Design review of a minibinder against a hemerythrin-like protein

The target is a hemerythrin-like domain-containing protein from Pseudomonadota, possibly one domain of a longer chain.

Target sequence: METITTLLSQQHHDCDKLFAQTEASVATTQWERATTDFDRFLAAMEQHFTREEQILFPQVENHMGHTGGPTAVMRMEHEQMRQIFTEMAACITHSDQEQYLGLAETLLILMQQHNAKEEQILYPMSDNLLSHQFPALLEQLHQPGNKV

Starting binder sequence: DKKKRKKRFKKRIFYLMKYYFFYDRQFNKLVKKYFFDSSGGDDKGDADVIKDFFKSFAEIFLEDFETLRELLKKYLKEVRKEEEEE

Computed backbone of the complex, before any changes:
């Protein structure tokens, strides 16, 4: 049975694979492939972030009665990662392998810590609080509703 | 390309420091809400789940904060070692 945890954790795994593919292309200086791989990685990450920011986090914040707690931390971590994405994109444009790989080391740490907090804490709590809404909520989390 | 590698190390520490200070500020806010705001009327059924959520989040957040601190120490040690080799 599909849940918020299983659905969104799978999106994390898909993003992790794309991140690893991009790093491999950069490490072997395959810049055309790196551009394609990075664009796929960015699209997957942004779609995942948008689903959380527009659908999941508002539902959790409604139950908490405010927006200044753990979901604020998650939203801010999204913004920190977006800033790193921008610099990594520039590295690929300028074929700057060393700077890209340095940023990638930092991004990996942030992604792992971010994803762990969601998978271990936020997603299970959301399943407990929102399971009555699952048919409609899970359908929304599948839709490509990103507005960048 | 020693200068390029040094610039890369500085970018790593810049983002780790930014993330570390963000964590420091958020931890104080989370502690305040957990101890002060949640005691003011959280006797509903969802209140227990939300309180457990704050507690569990604060615990893993602290673990992440300590990991970032140790990584910063390691990185700064590497930067000092490179400066000594110059």
């Amino acid at each position: 049975m599909e849940t918020i945890t299983t659905l969104l954790s799978q999106q994390h795994h898909d993003c992790d694979k794309l991140f690893a593919q991009t790093e491999a292309s950069v490490a072997t200086t395959q810049w055309e492939r790196a551009t394609t791989d990075f664009d796929r990685f960015l699209a997957a990450m942004e779609q995942h972030f948008t689903r959380e920011e527009q659908i999941l986090f508002p539902q959790v914040e409604n139950h908490m009665g405010h927006t200044g707690g753990p979901t604020a931390v998650m939203r801010m971590e999204h913004e920190q990662m977006r800033q790193i994405f921008t610099e990594m994109a520039a590295c690929i444009t300028h074929s700057d392998q060393e700077q890209y790989l340095g940023l990638a080391e930092t991004l990996l740490i942030l992604m792992q810590q971010h994803n762990a907090k969601e998978e271990q804490i936020l997603y299970p709590m959301s399943d407990n609080l929102l399971s009555h809404q699952f048919p409609a909520l899970l359908e929304q989390l599948h839709q490509p509703g990103n507005k960048v | 390309d020693k200068k390029k590698r040094k610039k890369r190390f500085k970018k790593r520490i810049f983002y780790l420091m930014k993330y570390y200070f963000f964590y420091d500020r958020q931890f104080n806010k989370l502690v305040k809400k957990y101890f002060f705001d949640s005691s003011g009327g959280d006797d509903k059924g969802d209140a227990d789940v939300i309180k457990d959520f704050f507690k569990s989040f604060a615990e893993i957040f602290l673990e992440d904060f300590e990991t970032l601190r140790e990584l910063l120490k390691k990185y700064l040690k590497e930067v000092r070692k490179e400066e000594e080799e110059e």

The site is mostly helical and runs from target His63 to Leu129. The binder's first helix lies along target Val73, Glu77, Ile84 and Glu105, while its second covers Met64, Pro70, Lys117 and Ile121. All structures and changes in binding described here are computed, and none has been checked by measurement. Each candidate carries binder mutations made on the working design, the best so far, and is compared with it.

K11L is predicted to leave binding about the same. Binder Lys11 forms a salt bridge with target Glu87 and rests against Gln99, and leucine keeps only the Gln99 contact. The bridge therefore seems to contribute little. The starting sequence remains the working design.

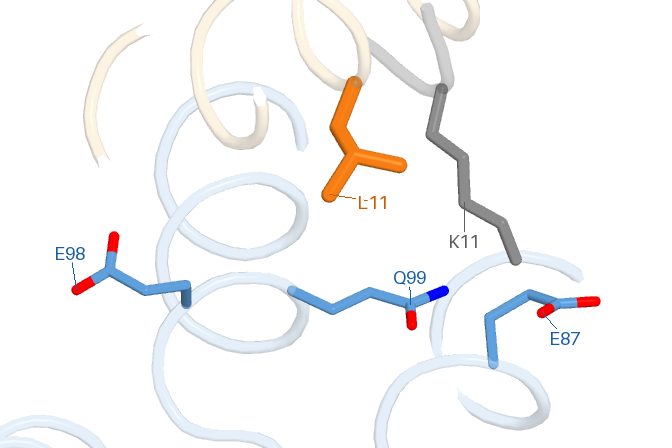
K11L beside target Glu87, Glu98 and Gln99, with the old side chain gray, the new one orange and target residues blue. Throughout, dashed lines are the polar contacts of just the one model drawn; some don't hold up in repeat predictions, and the text doesn't count them.

R12H/K18T/Y23R/I50V is expected to reduce affinity sharply. In the working design, Arg12 pairs with target Glu105, Lys18 hydrogen-bonds to Gln83, Tyr23 bonds to Glu77 and Lys117, and Ile50 lies against Met64. The candidate has no reliable modelled placement, and the loss cannot be assigned to any one mutation.

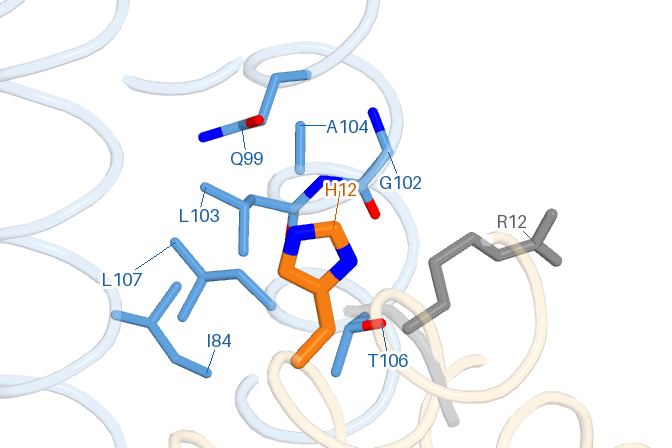
R12H, overlaid on the earlier pose, near target Gly102, Leu103 and Thr106.

K11I/K18D/Y19F/F22H is predicted to bind far more weakly, with no dependable docking. Y19F removes the hydroxyl that bonds to target Glu77, and F22H puts a more polar ring where phenylalanine covers Val73 and Met76. The lysines that reach target Glu87 and Gln83 also go, so several causes are plausible.

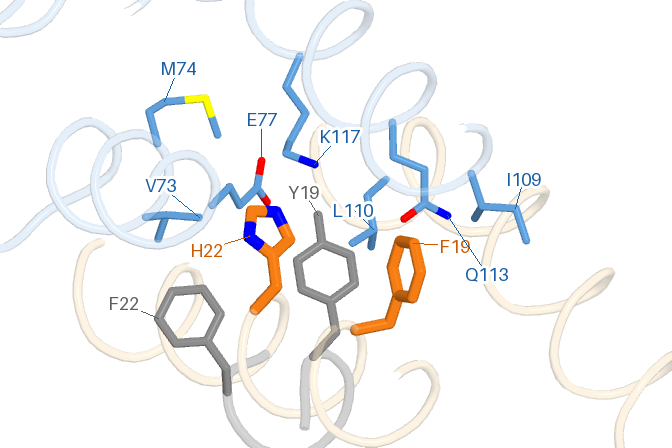
Y19F and F22H, overlaid on the earlier pose, near target Val73, Glu77 and Leu110.

For K33F/D46Y/D64S/T67S, the predicted effect is strongly negative. Binder Lys33 touches target His66, Asp46 hydrogen-bonds to His63, Asp64 pairs with Lys117, and Thr67 only grazes Gln113. Losing the two carboxylates could be costly, but the mutations come together and the resulting complex is too uncertain to inspect.

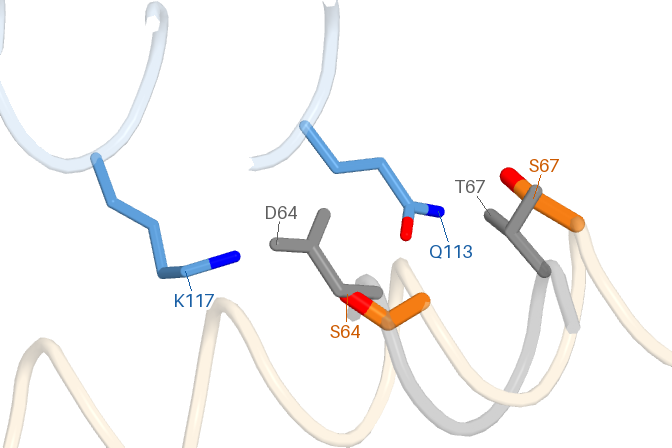
D64S and T67S, overlaid on the earlier pose, near target Gln113 and Lys117.

T67I comes out far behind in the prediction. Isoleucine replaces a small polar side chain with a larger nonpolar one, and the binder no longer has a well-defined position. Since Thr67 hardly meets target Gln113, its contacts do not explain so large a loss.

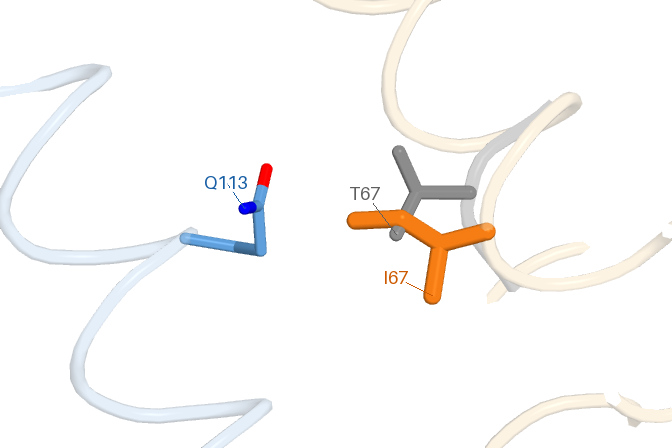
T67I beside target Gln113.

K4A is predicted to weaken binding and leaves the docking uncertain. Lys4, near the start of the first helix, has no consistent contact with the target. Its charge might help at a distance against this acidic protein, but no direct interaction accounts for the result.

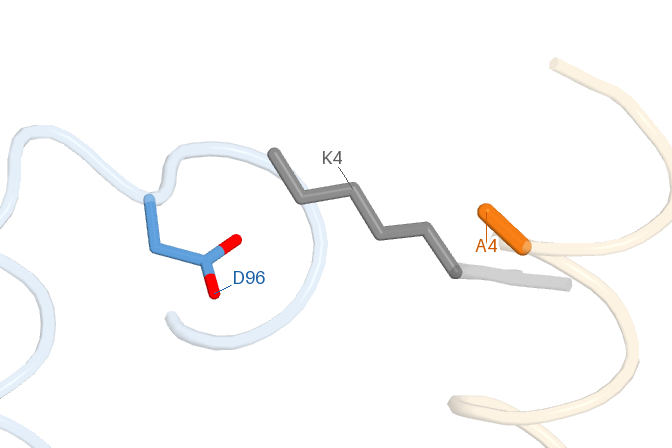
K4A near target Asp96.

L16M/Y23F/V49L/I50L is expected to reduce affinity greatly. Although these substitutions look conservative, Y23F removes the hydroxyl that bonds to target Glu77 and Lys117. The leucines at 49 and 50 reshape a surface that meets target Met125, Leu129 and Met64, while Leu16 only brushes Thr106. With no trustworthy model of the complex, polar and steric explanations both stay open.

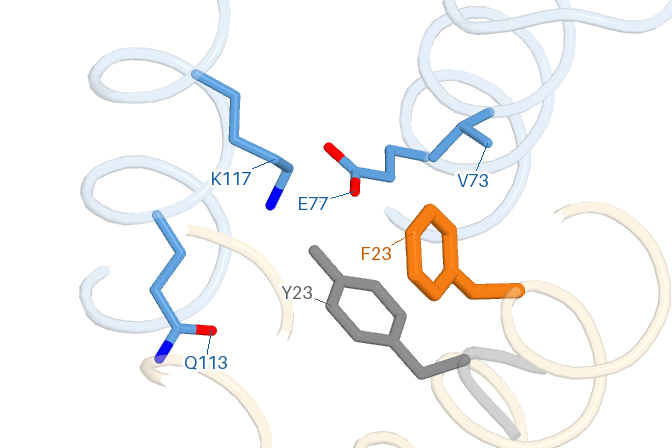
Y23F among target Val73, Glu77, Gln113 and Lys117.

L68F is predicted to bind more weakly. Leu68, on the second helix, sits against target Gln113. A wider, rigid ring may fit that spot poorly, although the candidate's placement is too uncertain to show a clash.

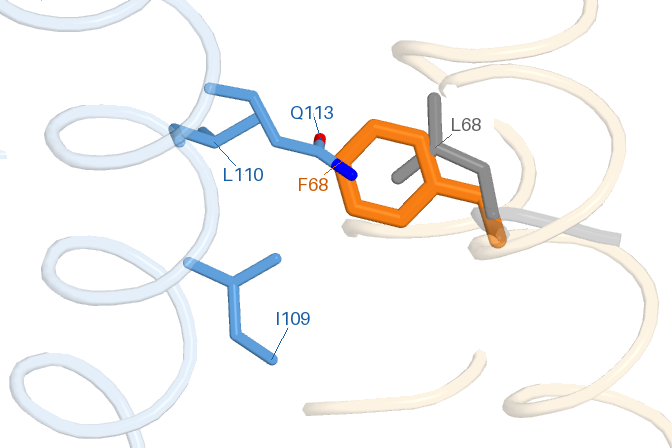
L68F near target Ile109, Leu110 and Gln113.

With Y23N, the predicted effect is large and negative, and no convincing complex emerges. This candidate isolates the tyrosine that hydrogen-bonds to target Glu77 and Lys117. Asparagine is polar but much shorter, so it probably cannot reach the same partners. Together with the arginine and phenylalanine candidates, this is consistent with a need for a hydroxyl held out on a ring, though those two carry other mutations.

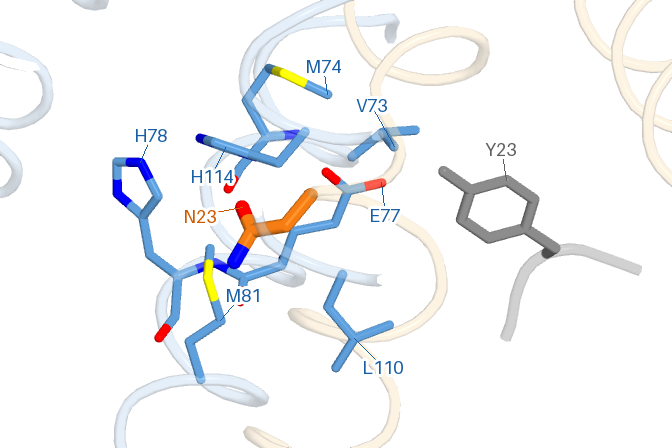
Y23N, overlaid on the earlier pose, near target Val73, Met74 and Glu77.

K33A makes no clear difference to predicted affinity. Lys33 leans on His66 in a target loop, whereas alanine only skims His66, Gly68 and Gly69. The lysine's contact appears dispensable, and the working design is unchanged.

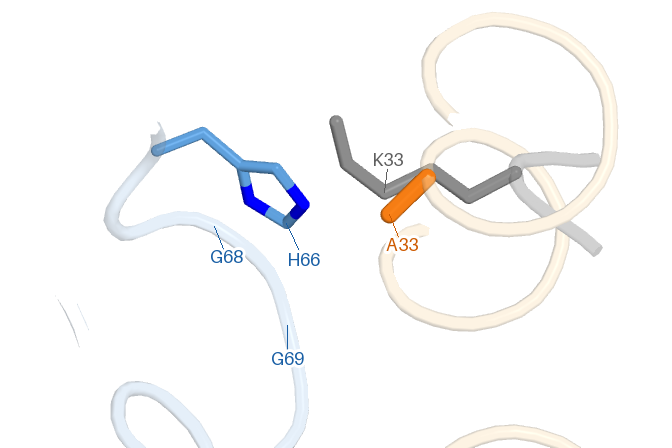
K33A beside target His66, Gly68 and Gly69.

Y19F/Y23N/F57T/I60A comes out far behind in the prediction, without a credible binding arrangement. Both tyrosine hydroxyls facing target Glu77 disappear. F57T also removes a ring that covers target Pro70, Val73, Met74 and Lys117, and I60A trims a side chain lying on Ala116 and Lys117. Y23N alone already causes a large predicted loss, so little can be concluded about the others.

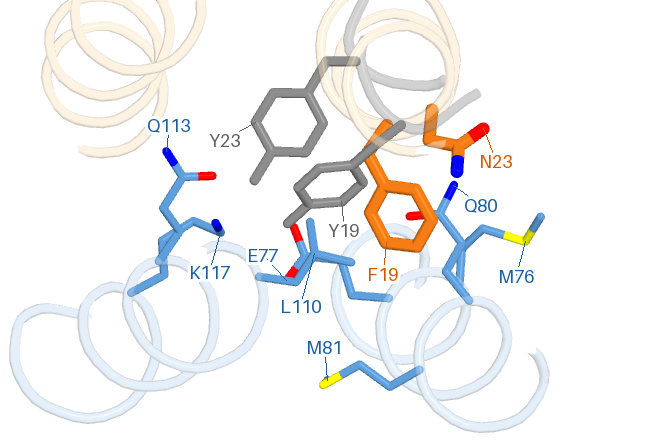
Y19F and Y23N, overlaid on the earlier pose, near target Glu77, Gln80 and Lys117.

R12D is predicted to weaken binding severely. Arg12 lies over target Gly102 and forms a salt bridge with Glu105. Aspartate is shorter and would bring a negative charge toward that glutamate. The new placement is unresolved, but a need for a long, positive side chain would fit both this result and the earlier candidate containing histidine here.

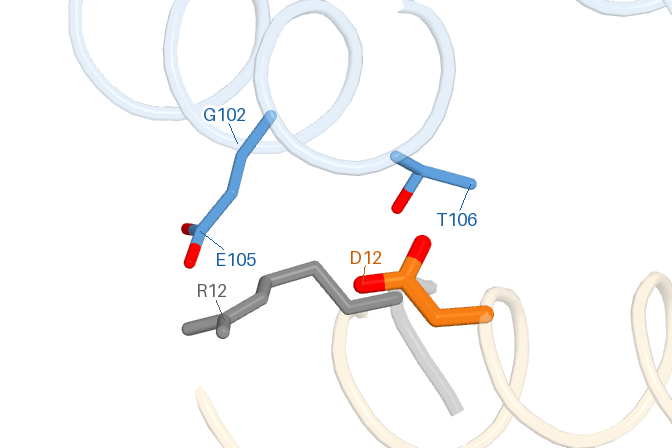
R12D near target Gly102, Glu105 and Thr106.

F54I is expected to reduce affinity, and its docking is unreliable. Phe54 rests on target Met64 and Pro70. Isoleucine is also hydrophobic, which suggests that this patch needs the reach or flat face of the ring as well as a nonpolar surface.

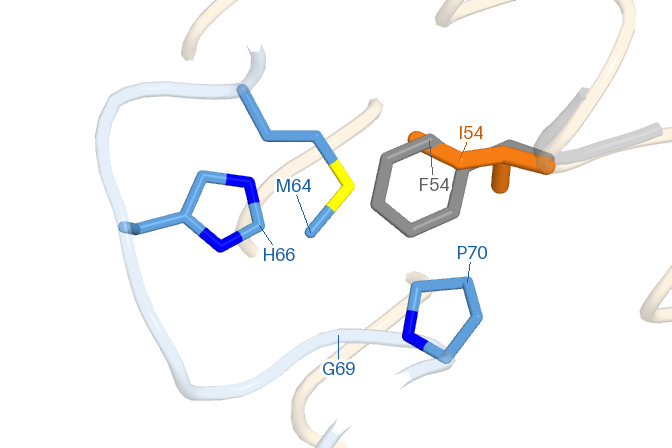
F54I near target Met64, Gly69 and Pro70.

Y15F/K33E/S56D/I60A is predicted to bind more tightly and becomes the working design. Phe15 gives up the tyrosine's hydrogen bond to target Glu87 but stays against Ile84, Glu87 and Leu103, and now touches Gln83 too. Glu33 keeps the contact with target His66 and adds a hydrogen bond, a natural pairing of carboxylate and imidazole. Asp56 meets target Ile121 as serine did, and Ala60 retains Lys117 while releasing Ala116. Elsewhere, binder Tyr19 loses its hydrogen bond to Glu77. The new bond to His66 may help, but no mutation is isolated, so the credit belongs to the set.

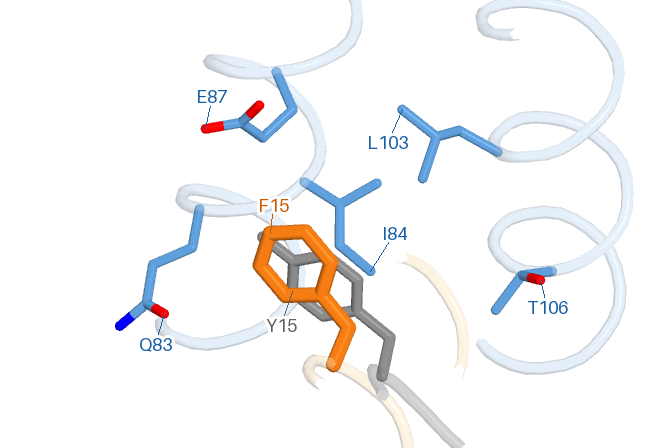
Y15F among target Gln83, Ile84, Glu87 and Leu103.

D64E, made on this new working design, is predicted to weaken binding markedly. Like aspartate, glutamate touches target Gln113 and forms a salt bridge with Lys117. It also lies against Lys117, as binder Phe61 now does, while binder Glu33 loses its packing against His66. The longer side chain brings its charge close to target Glu77, so repulsion or a shifted fit may be responsible. Keeping the salt bridge is evidently not enough, and Asp64 stays.

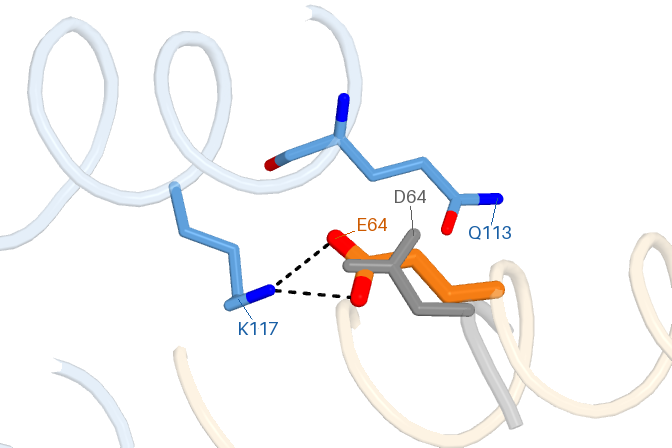
D64E beside target Gln113 and Lys117.

For L16F/L30I/D46S/F57Y, the predicted effect is heavily negative. In the working design, Leu16 touches target Thr106, Leu30 covers Gly69 and Pro70, and Asp46 meets Leu129. F57Y adds a hydroxyl to a ring set among target Pro70, Val73, Met74 and Lys117, which could be hard to accommodate. The candidate cannot be placed with confidence, and the four effects cannot be separated.

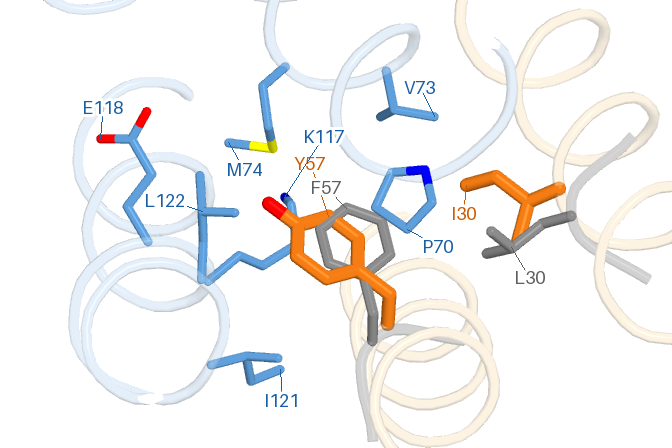
F57Y and L30I near target Pro70, Val73, Met74 and Ile121.

F61M is predicted to strengthen binding substantially and is carried forward. Methionine rests on target Val73, just as phenylalanine does. The contact changes appear on the other helix, where binder Phe15 moves from target Glu87 and Leu103 to Thr106 and Leu110, Gln26 gains Met76, and Tyr19 comes away from Glu77. A slimmer, flexible side chain may let both helices settle better, although the contact at position 61 does not itself explain the gain.

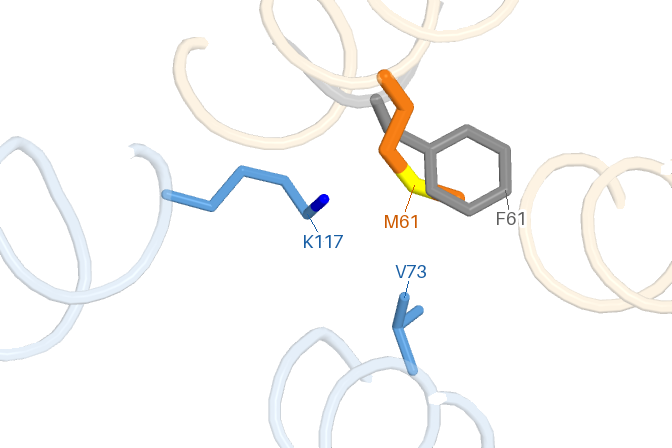
F61M beside target Val73 and Lys117.

The best design overall carries Y15F/K33E/S56D/I60A/F61M. It comes out far ahead of the start in the prediction, and its interface is modelled with confidence. Its Asp64 also lies near target Glu77, so that proximity alone is an incomplete explanation for D64E.

Final binder sequence: DKKKRKKRFKKRIFFLMKYYFFYDRQFNKLVKEYFFDSSGGDDKGDADVIKDFFKDFAEAMLEDFETLRELLKKYLKEVRKEEEEE

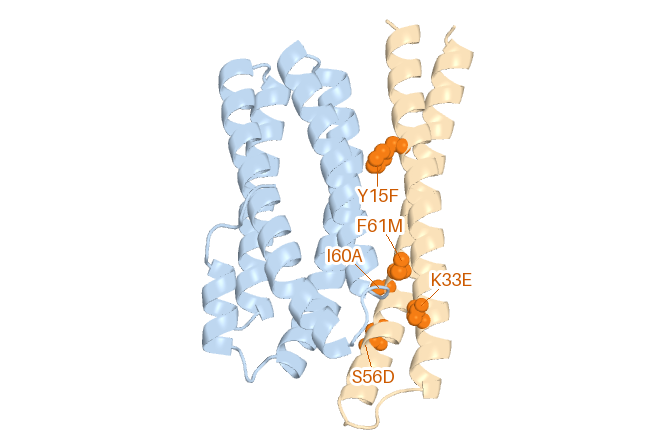
The whole final complex, with the target pale blue, the binder pale orange and side chains that differ from the start as orange spheres.

The predictions favor a binder with a hydrophobic center and well-placed polar groups around it. On the second helix, Phe53, Phe54 and Phe57 cover the target patch formed by Met64, Pro70, Val73, Met74 and Ile121, though only Phe54 is tested alone. Position 61 does better with flexible methionine than with phenylalanine against target Val73. On the first helix, Phe15, Tyr19 and Phe22 cover target Met76, Gln80, Ile84 and Leu110.

Among the binder's polar positions, the predictions favor arginine at 12 for target Glu105, tyrosine at 23 between Glu77 and Lys117, and the short aspartate at 64 for Lys117. Glutamate at 33 offers a hydrogen bond to target His66, but is supported only as part of a set with Phe15, Asp56 and Ala60. Positions 11 and 33 tolerate losing their lysines. The changes to avoid are an acid at 12, a short polar side chain at 23, isoleucine at 54, a longer acid at 64 and added bulk at 67 or 68. Lys4 and Thr67 are also worth keeping, since replacing either is predicted to weaken binding despite little or no contact with the target.